The target is a TfoX N-terminal domain-containing protein from the archaeon *Methanobacterium*, and the sequence used here may be only one domain of it.

Target sequence: MKYYDEIISGKLRLQLEKEIMDWPDVSTKKMFGCPCYMVDEKIFVFLVTNGIVITQLKPDELKGLQKLTNTLYFQAGKRTVKKWTKITVTSEAELMQLLPYIKMSYNSLMGD

The binder is a minibinder, a small protein of 72 residues folded into helices.

Starting design: MSREEVVAEIYRLLRQGVEEPNRELAVRIIRILRENGMTLEEFEDGLSETAKETLYFMQDYLDEIEEELDAQ

The two are predicted to dock like this:
């Protein structure tokens, strides 16, 4: 699949799900093959090959993330989705560093 | 058709196509946009946040189909 390959990234998916699927009201759905994690049908994080995309960060939260690691905007074809922040993740330690930002994205959906 | 009516119709089609690729739906979306003089960016501005997410996942496929149609 264009955005997500389970053979390459299934280990990352399992670790992410271990950390977040116990959070209240989290559901999952595939969209064009990408595992997406949602509250009330709104995505807060989804997987791509060798990475994650965090979708609900506020501008100041994004600035904090950008100080921590390199980020890219998600590319939807020729369109740049500036709200969707893509981070390459090559290790479990890198995923664990990102969990606070995944939580910030989730919290944006939980009752602002 | 008003712009609001065009947006509603295209969103109805998007909901049908995002989980699995559907070329026929993609072609219908592109033709409706072109017949009404609307860009994908203009269409996006009329969508709810959930609907915009649907469009973003499908965007690359819509671009591919549009290129196929232009080559015919």
């Amino acid at each position: 699949m264009k955005y997500y390959d389970e053979i390459i990234s299934g280990k990352l998916r399992l670790q992410l799900e271990k950390e977040i699927m116990d959070w209240p009201d989290v559901s999952t759905k595939k969209m064009f093959g990408c595992p997406c994690y949602m509250v009330d049908e709104k995505i807060f994080v989804f997987l791509v090959t060798n990475g994650i995309v965090i979708t609900q960060l506020k501008p100041d939260e994004l600035k904090g993330l950008q100080k921590l690691t390199n980020t890219l905007y998600f590319q939807a074809g020729k369109r740049t989705v500036k709200k969707w922040t893509k981070i390459t993740v090559t290790s479990e330690a890198e995923l664990m560093q990102l969990l606070p930002y995944i939580k910030m994205s989730y919290n944006s959906l939980m009752g602002d | 058709m008003s712009r609001e009516e065009v947006v509603a119709e295209i969103y109805r089609l998007l909901r049908q196509g995002v989980e699995e690729p559907n070329r026929e739906l993609a072609v219908r979306i592109i033709r409706i946009l072109r017949e009404n003089g609307m860009t994908l960016e203009e269409f996006e501005d009329g969508l709810s946040e959930t609907a915009k997410e649907t469009l973003y996942f499908m965007q690359d496929y819509l671009d591919e189909i549009e290129e196929e149609l232009d080559a015919q």

The starting design sat across a patch of target strands and loops, with most of its modelled contacts made by helix 4. At the centre, binder F57 packed among target residues M31, F32, C34, C36, I43, F46 and W84. Binder Y56 lay against R79, V81 and W84, and E53 rested on I43 and W84. Further along the helix, D60 paired with the positively charged K2, while D63 and E67 both engaged K78. Away from helix 4, V18 touched M31, P21 in a loop touched F32, and E44 on helix 3 paired with R79.

No binding was measured: the structures are models, and every verdict on binding below is likewise a computed prediction. Each round made its changes to the best design so far, called the baseline, and changes were kept only if the prediction improved.

### Round 1: E44P + E53H

This round changed E44 on helix 3 to proline and E53 on helix 4 to histidine. For binding to the target, the pair was predicted to be strongly detrimental, so the baseline stayed as it was. E44 had formed a salt bridge with target R79, and E53 had packed against I43 and W84. The model gave no reliable position for either new side chain. Proline carries no charge to offer R79, which may have contributed, but the two changes were not separated.

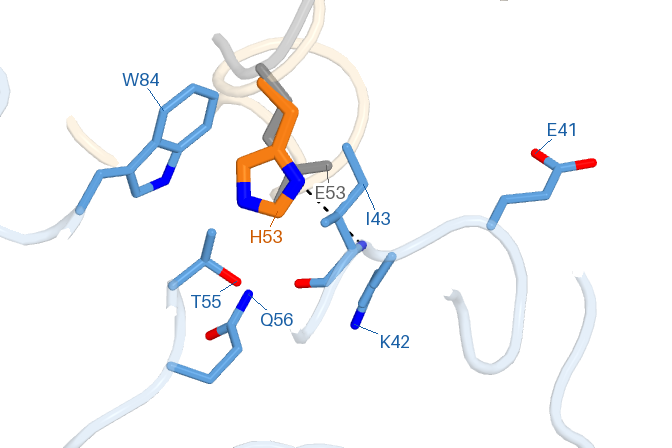
Close-up of E53H near target residues I43 and W84, with the old side chain in gray, the new one in orange and the target in blue. Dashes in these pictures mark polar contacts in a single prediction; only those that persist from model to model count as bonds in the text.

### Round 2: E49S + Y61L

Here E49 became serine and Y61 became leucine, both on helix 4. The double variant may well bind the target about as tightly as the baseline, according to the prediction, and it was not carried forward. E49 had formed a salt bridge with target K83, whereas S49 only grazed K42. Y61 had packed on F32, and L61 kept no lasting contact. Since both contacts went without a clear predicted penalty, they probably contributed little in this starting context.

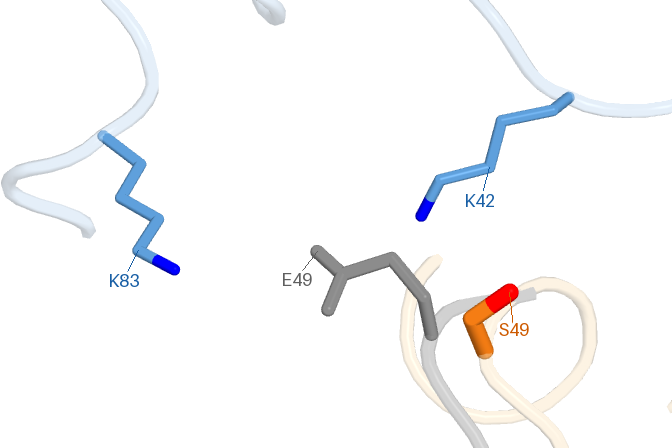
Close-up of E49S, with target residues K42 and K83.

### Round 3: P21W + D63Y

The loop residue P21 was changed to tryptophan, and D63 on helix 4 to tyrosine. The computed affinity flag for this variant was down, and sharply, so the baseline was kept. P21 had packed on target F32, while the side chain of D63 had hydrogen-bonded to the backbone of K78. Neither replacement could be placed with confidence. Tyrosine lacks the negative charge that aspartate holds near the lysine, which may matter, though the much bulkier W21 could equally have been at fault.

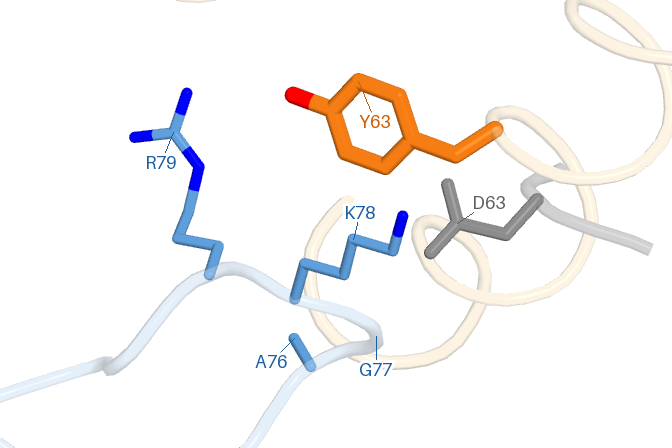
Close-up of D63Y, with target residues A76, G77, K78 and R79.

### Round 4: P21I + F57I

This round put isoleucine at both P21 and F57. Predicted binding of the target by this binder deteriorated plainly, and neither change was kept. P21 had rested on F32, and F57 had packed among M31, F32, C34, C36, I43, F46 and W84. The new side chains had no dependable modelled positions. Isoleucine is hydrophobic but not aromatic, and it is smaller than phenylalanine, so it may have filled that central site less well.

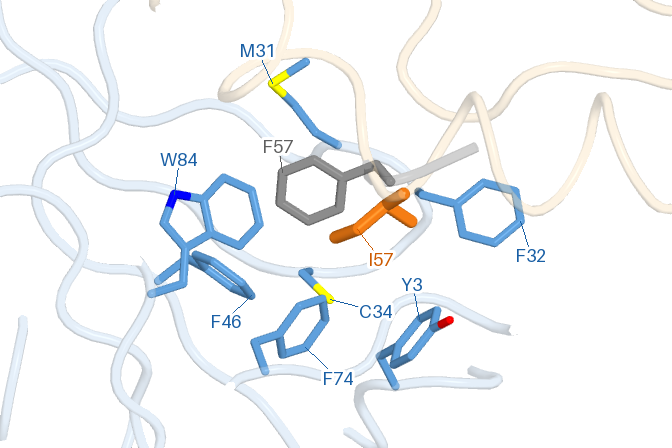
Close-up of F57I, with target residues M31, F32, C34, F46 and W84.

### Round 5: Q59Y + Y61E

On helix 4, Q59 became tyrosine and Y61 became glutamate. For binding to the target, this pair was predicted to be beneficial, and both changes were carried forward into a new baseline. Q59 had packed only on target A76, whereas Y59 covered A76 and R79. E61 still touched F32, as Y61 had. Elsewhere, D63 gained a salt bridge with R79, while E44 lost its own and Y56 no longer packed on that arginine. The larger tyrosine surface at position 59 may have helped, but the effects of the two changes cannot be told apart.

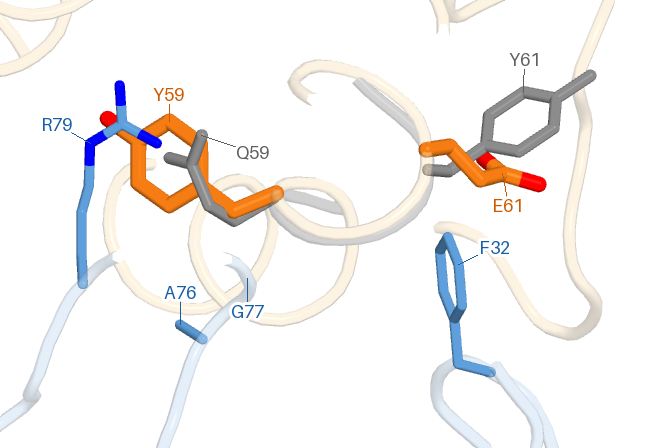
Close-up of Q59Y and Y61E, with target residues F32, A76, G77 and R79.

### Round 6: E53V + F57V

Two helix 4 residues, E53 and F57, were both changed to valine. The resulting variant may well bind the target far less tightly than the baseline, by the model's estimate, so the baseline stood. E53 had packed on I43 and W84, and F57 had kept its full set of central contacts. The model was unsure where either valine belonged. Valine is much smaller than phenylalanine and has no aromatic ring, a likely handicap at position 57, although E53V may have added to the loss.

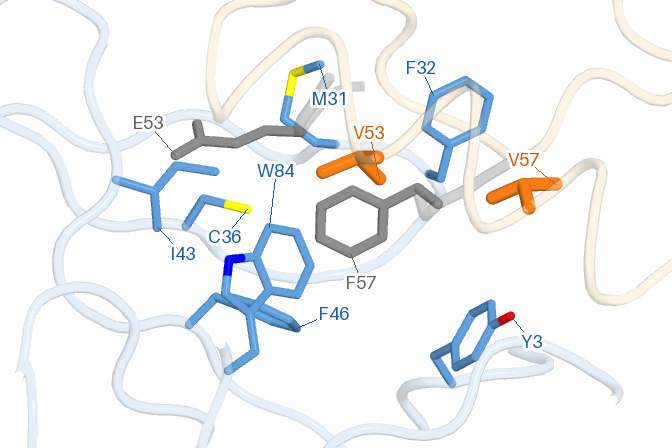
Close-up of F57V and E53V, with target residues M31, F32, I43, F46 and W84.

### Round 7: E53K + D63G

E53 was changed to lysine and D63 to glycine. The computed affinity flag was down by a wide margin, and the baseline was retained. E53 had lain against I43 and W84. D63 had packed on K78, hydrogen-bonded through its side chain to the backbone there, and paired with R79. No trustworthy placement emerged for either replacement. Glycine has no side chain with which to meet K78 or R79, which may explain part of the drop, while the reversed charge at position 53 remains a second suspect.

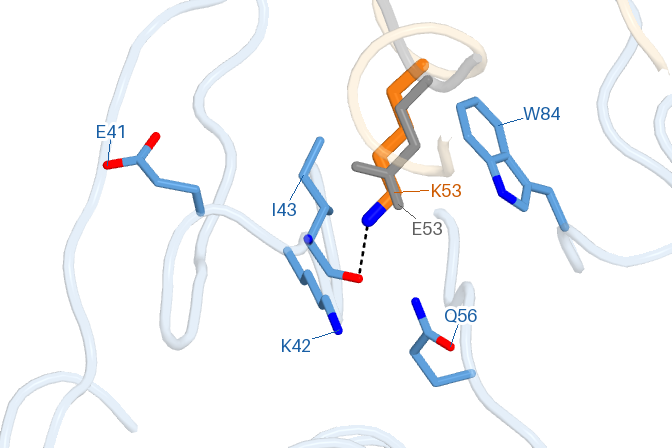
Close-up of E53K, with target residues E41, K42, I43 and W84.

### Round 8: E20Q + D60A

The loop residue E20 became glutamine, and D60 on helix 4 became alanine. Predicted binding of the target by this binder improved, and both changes joined the baseline. E20 had only brushed F32 and G33, and Q20 made no lasting contact. D60 had hydrogen-bonded to Y3 and to the backbone of G77, but A60 merely skimmed Y3, A76 and G77. Backbone hydrogen bonds from binder E19 to F32 and G33 also disappeared. The contacts therefore do not explain the gain.

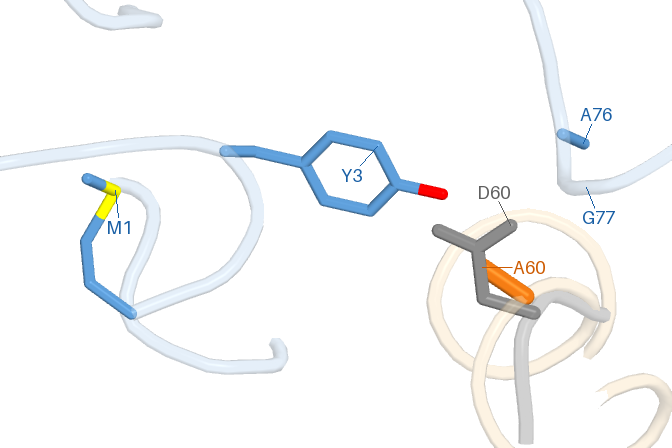
Close-up of D60A, with target residues M1, Y3, A76 and G77.

### Round 9: Y59F + A60D

This round changed Y59 to phenylalanine and returned A60 to aspartate. For binding to the target, the combination was predicted to be strongly detrimental, and the baseline was left alone. F59 packed on A76 and R79 just as Y59 had. D60 packed on K2 and G77 and formed a salt bridge with K2. Meanwhile binder E41 lost a salt bridge with R79, and E61 lost its contact with F32. Those losses may have outweighed the pairing with K2, but the contacts do not settle which change mattered.

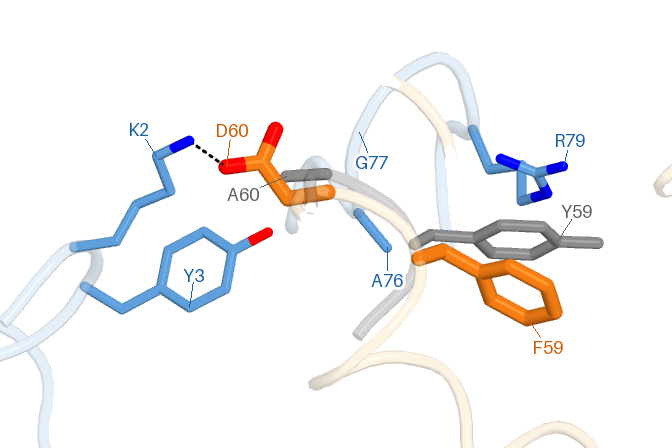
Close-up of A60D and Y59F, with target residues K2, Y3, A76, G77 and R79.

### Round 10: G17F + E49D

G17 on helix 1 was changed to phenylalanine, and E49 on helix 4 to aspartate. This variant may well bind the target far less tightly than the baseline, as predicted, and was set aside. G17 had lightly touched F32 and E49 had lightly touched K83; both contacts vanished. The side chain of E53 gained a hydrogen bond to the backbone of I43, but V18 lost a backbone hydrogen bond with F32, and E64 lost a salt bridge with K2. Phenylalanine is far bulkier than glycine and may have disturbed the nearby V18 contact.

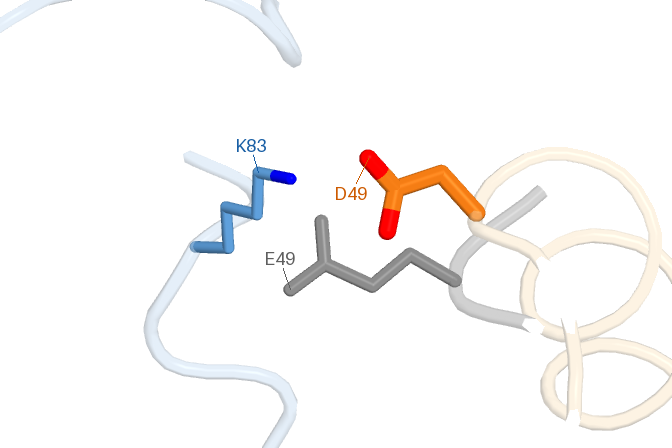
Close-up of E49D, with target residue K83.

### Round 11: E41L + E61M

Binder E41 on helix 3 became leucine, and E61 on helix 4 became methionine. The computed affinity flag was steeply down, and the baseline did not move. E41 had formed a salt bridge with target R79, and E61 had packed on F32. The modelled positions of both new residues were too uncertain to interpret. Leucine cannot pair with a positive charge, so the loss of that link to R79 is a reasonable suspicion, though E61M was not tested apart from it.

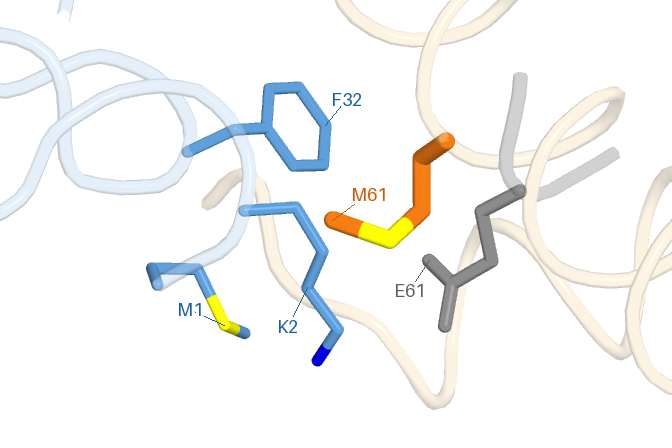
Close-up of E61M, with target residues M1, K2 and F32.

### Round 12: Y56F + M58F

Two more helix 4 residues, Y56 and M58, were changed to phenylalanine. Predicted binding of the target by this binder deteriorated badly, and neither change was adopted. F56 still packed on V81 and W84, and F58 still packed on F32. The differences lay elsewhere: binder E41 lost its salt bridge with R79, and D63 no longer packed on K78. The direct contacts do not account for so large a drop, though the lost charge pairing may be part of it.

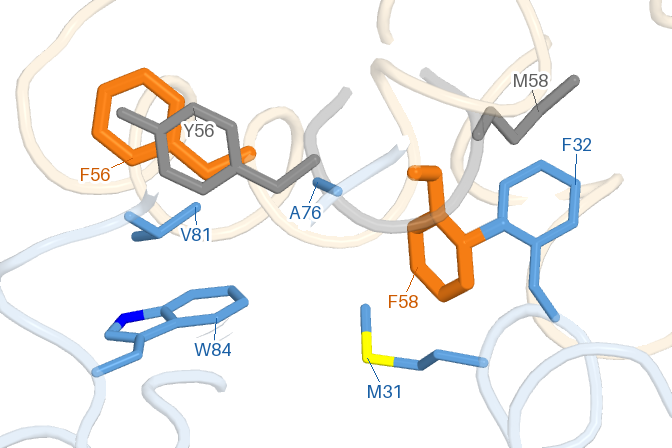
Close-up of Y56F and M58F, with target residues F32, V81 and W84.

### Round 13: E53Q + M58A

E53 became glutamine and M58 became alanine, both on helix 4. For binding to the target, this pair was predicted to be beneficial, and both changes entered the baseline. E53 had packed on W84. Q53 packed on I43 as well, and its side chain hydrogen-bonded to the backbone of target residues E41 and I43. A58 kept touching F32 despite its smaller size. T50 gained packing on the target's E41, while E61 lost contact with F32. Glutamine is close to glutamate in size but uncharged, which may suit this spot, although M58A could share the credit.

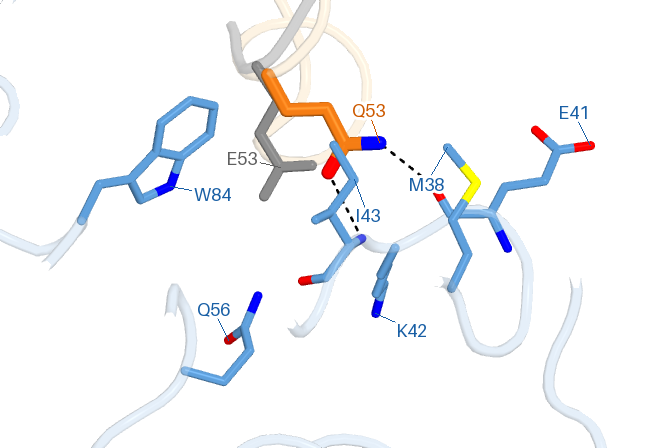
Close-up of E53Q, with target residues E41, K42, I43 and W84.

### Round 14: N22D + R28E

The loop residue N22 was changed to aspartate, and R28 on helix 2 to glutamate. The prediction was that this variant may well bind the target about as tightly as the baseline, so it was not carried forward. Neither position had held a lasting target contact, and neither gained one. Even reversing the charge at position 28 made little predicted difference, plausibly because neither residue engaged the target.

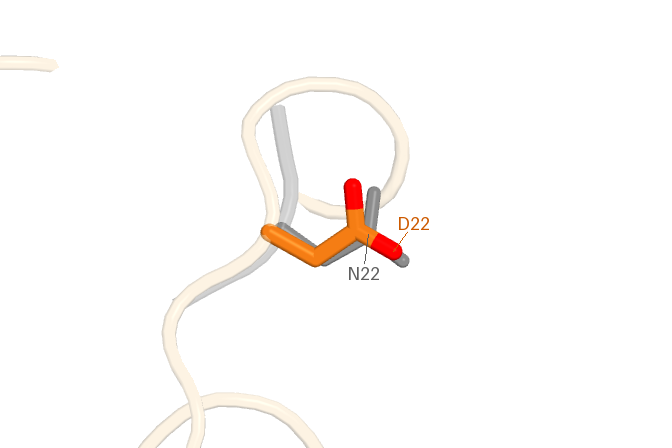
Close-up of N22D, where no target residue is close enough to be drawn.

### Round 15: R15Q + F57V

R15 on helix 1 became glutamine, and F57 was again changed to valine. The computed affinity flag was sharply down, and the baseline stayed put. R15 had sat near K29, a residue of like charge, and Q15 removed that repulsion without gaining a contact. V57 merely grazed A76, having lost the broad packing made by F57, and the binder as a whole shifted on the target. V18 lost its backbone hydrogen bond with F32, T50 its packing on the target's E41, and T54 its packing on M31. Losing the large aromatic side chain is the likelier cause, but R15Q came with it.

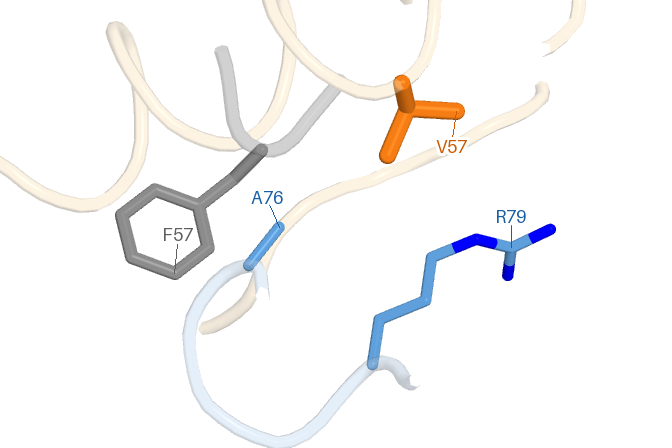
Close-up of F57V, with the old binder laid onto the new pose and target residues A76 and R79 drawn.

### Round 16: P21A + T50S

P21 in the loop was changed to alanine, and T50 on helix 4 to serine. Predicted binding of the target by this binder deteriorated markedly, and both changes were dropped. P21 had packed on M1 and F32, but A21 only skimmed F32. T50 had packed on the target's E41, while S50 packed on K42 instead. Alanine offers less surface than proline, which may have weakened the loop contact, though T50S cannot be excluded as a cause.

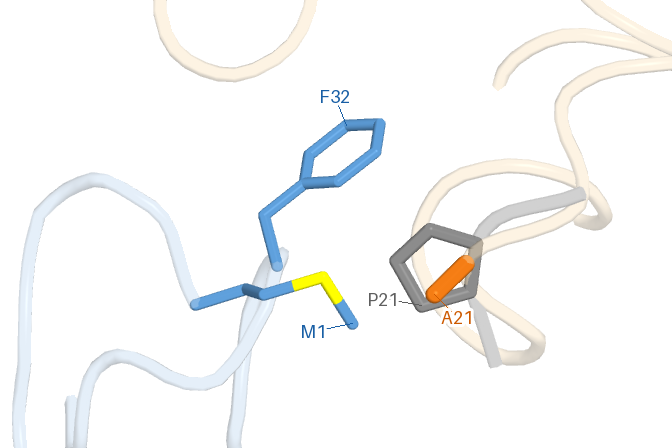
Close-up of P21A, with target residues M1 and F32.

### The best design

The best design was the baseline left by round 13, carrying Q59Y, Y61E, E20Q, D60A, E53Q and M58A. It was predicted to bind far better than the starting design, with a confidently modelled interface.

Final design: MSREEVVAEIYRLLRQGVEQPNRELAVRIIRILRENGMTLEEFEDGLSETAKQTLYFAYAELDEIEEELDAQ

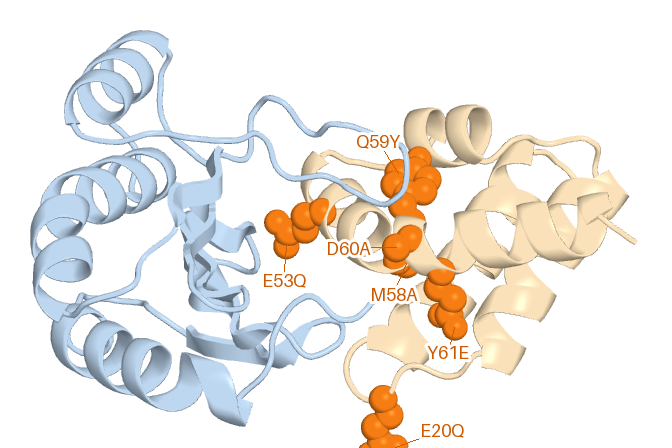
The whole final complex, with the target in pale blue, the binder in pale orange and the side chains that differ from the start as orange spheres.

### What this target wants from a binder

The predictions favor a large aromatic side chain at the centre of helix 4. F57 packed among M31, F32, C34, C36, I43, F46 and W84, and every variant with isoleucine or valine there was predicted to be worse, though always alongside another change. Beside it, Y56 covered V81 and W84, and tyrosine at 59 covered A76 and R79. Phenylalanine at either position appeared only in pairs with poor predictions, so keeping both tyrosines is the cautious choice.

Position 53, next to I43 and W84, seemed to favor a long, uncharged polar side chain. Glutamine appeared in a predicted gain, while histidine, valine and lysine appeared in large predicted losses. Small residues seemed acceptable at 58 and 60: alanine at each arrived with a predicted gain, and phenylalanine at 58 or a return to aspartate at 60 came with a predicted loss.

The basic edge formed by K78 and R79 appeared to call for acids. Both changes tried at D63 came with large predicted losses, binder E41 paired with R79, and E67 paired with K78, though E67 itself was never varied. More negative charge was not always better, since D60 could pair with K2 and still gave way to alanine.

In the loop, P21 rested on M1 and F32, and tryptophan, isoleucine and alanine all came with predicted losses, so proline is best kept. At the margins, the joint change of E49 and Y61 in round 2 cost little, as did that of N22 and R28. Because changes always came in pairs, each of these lessons is a lead to test singly, not a settled rule.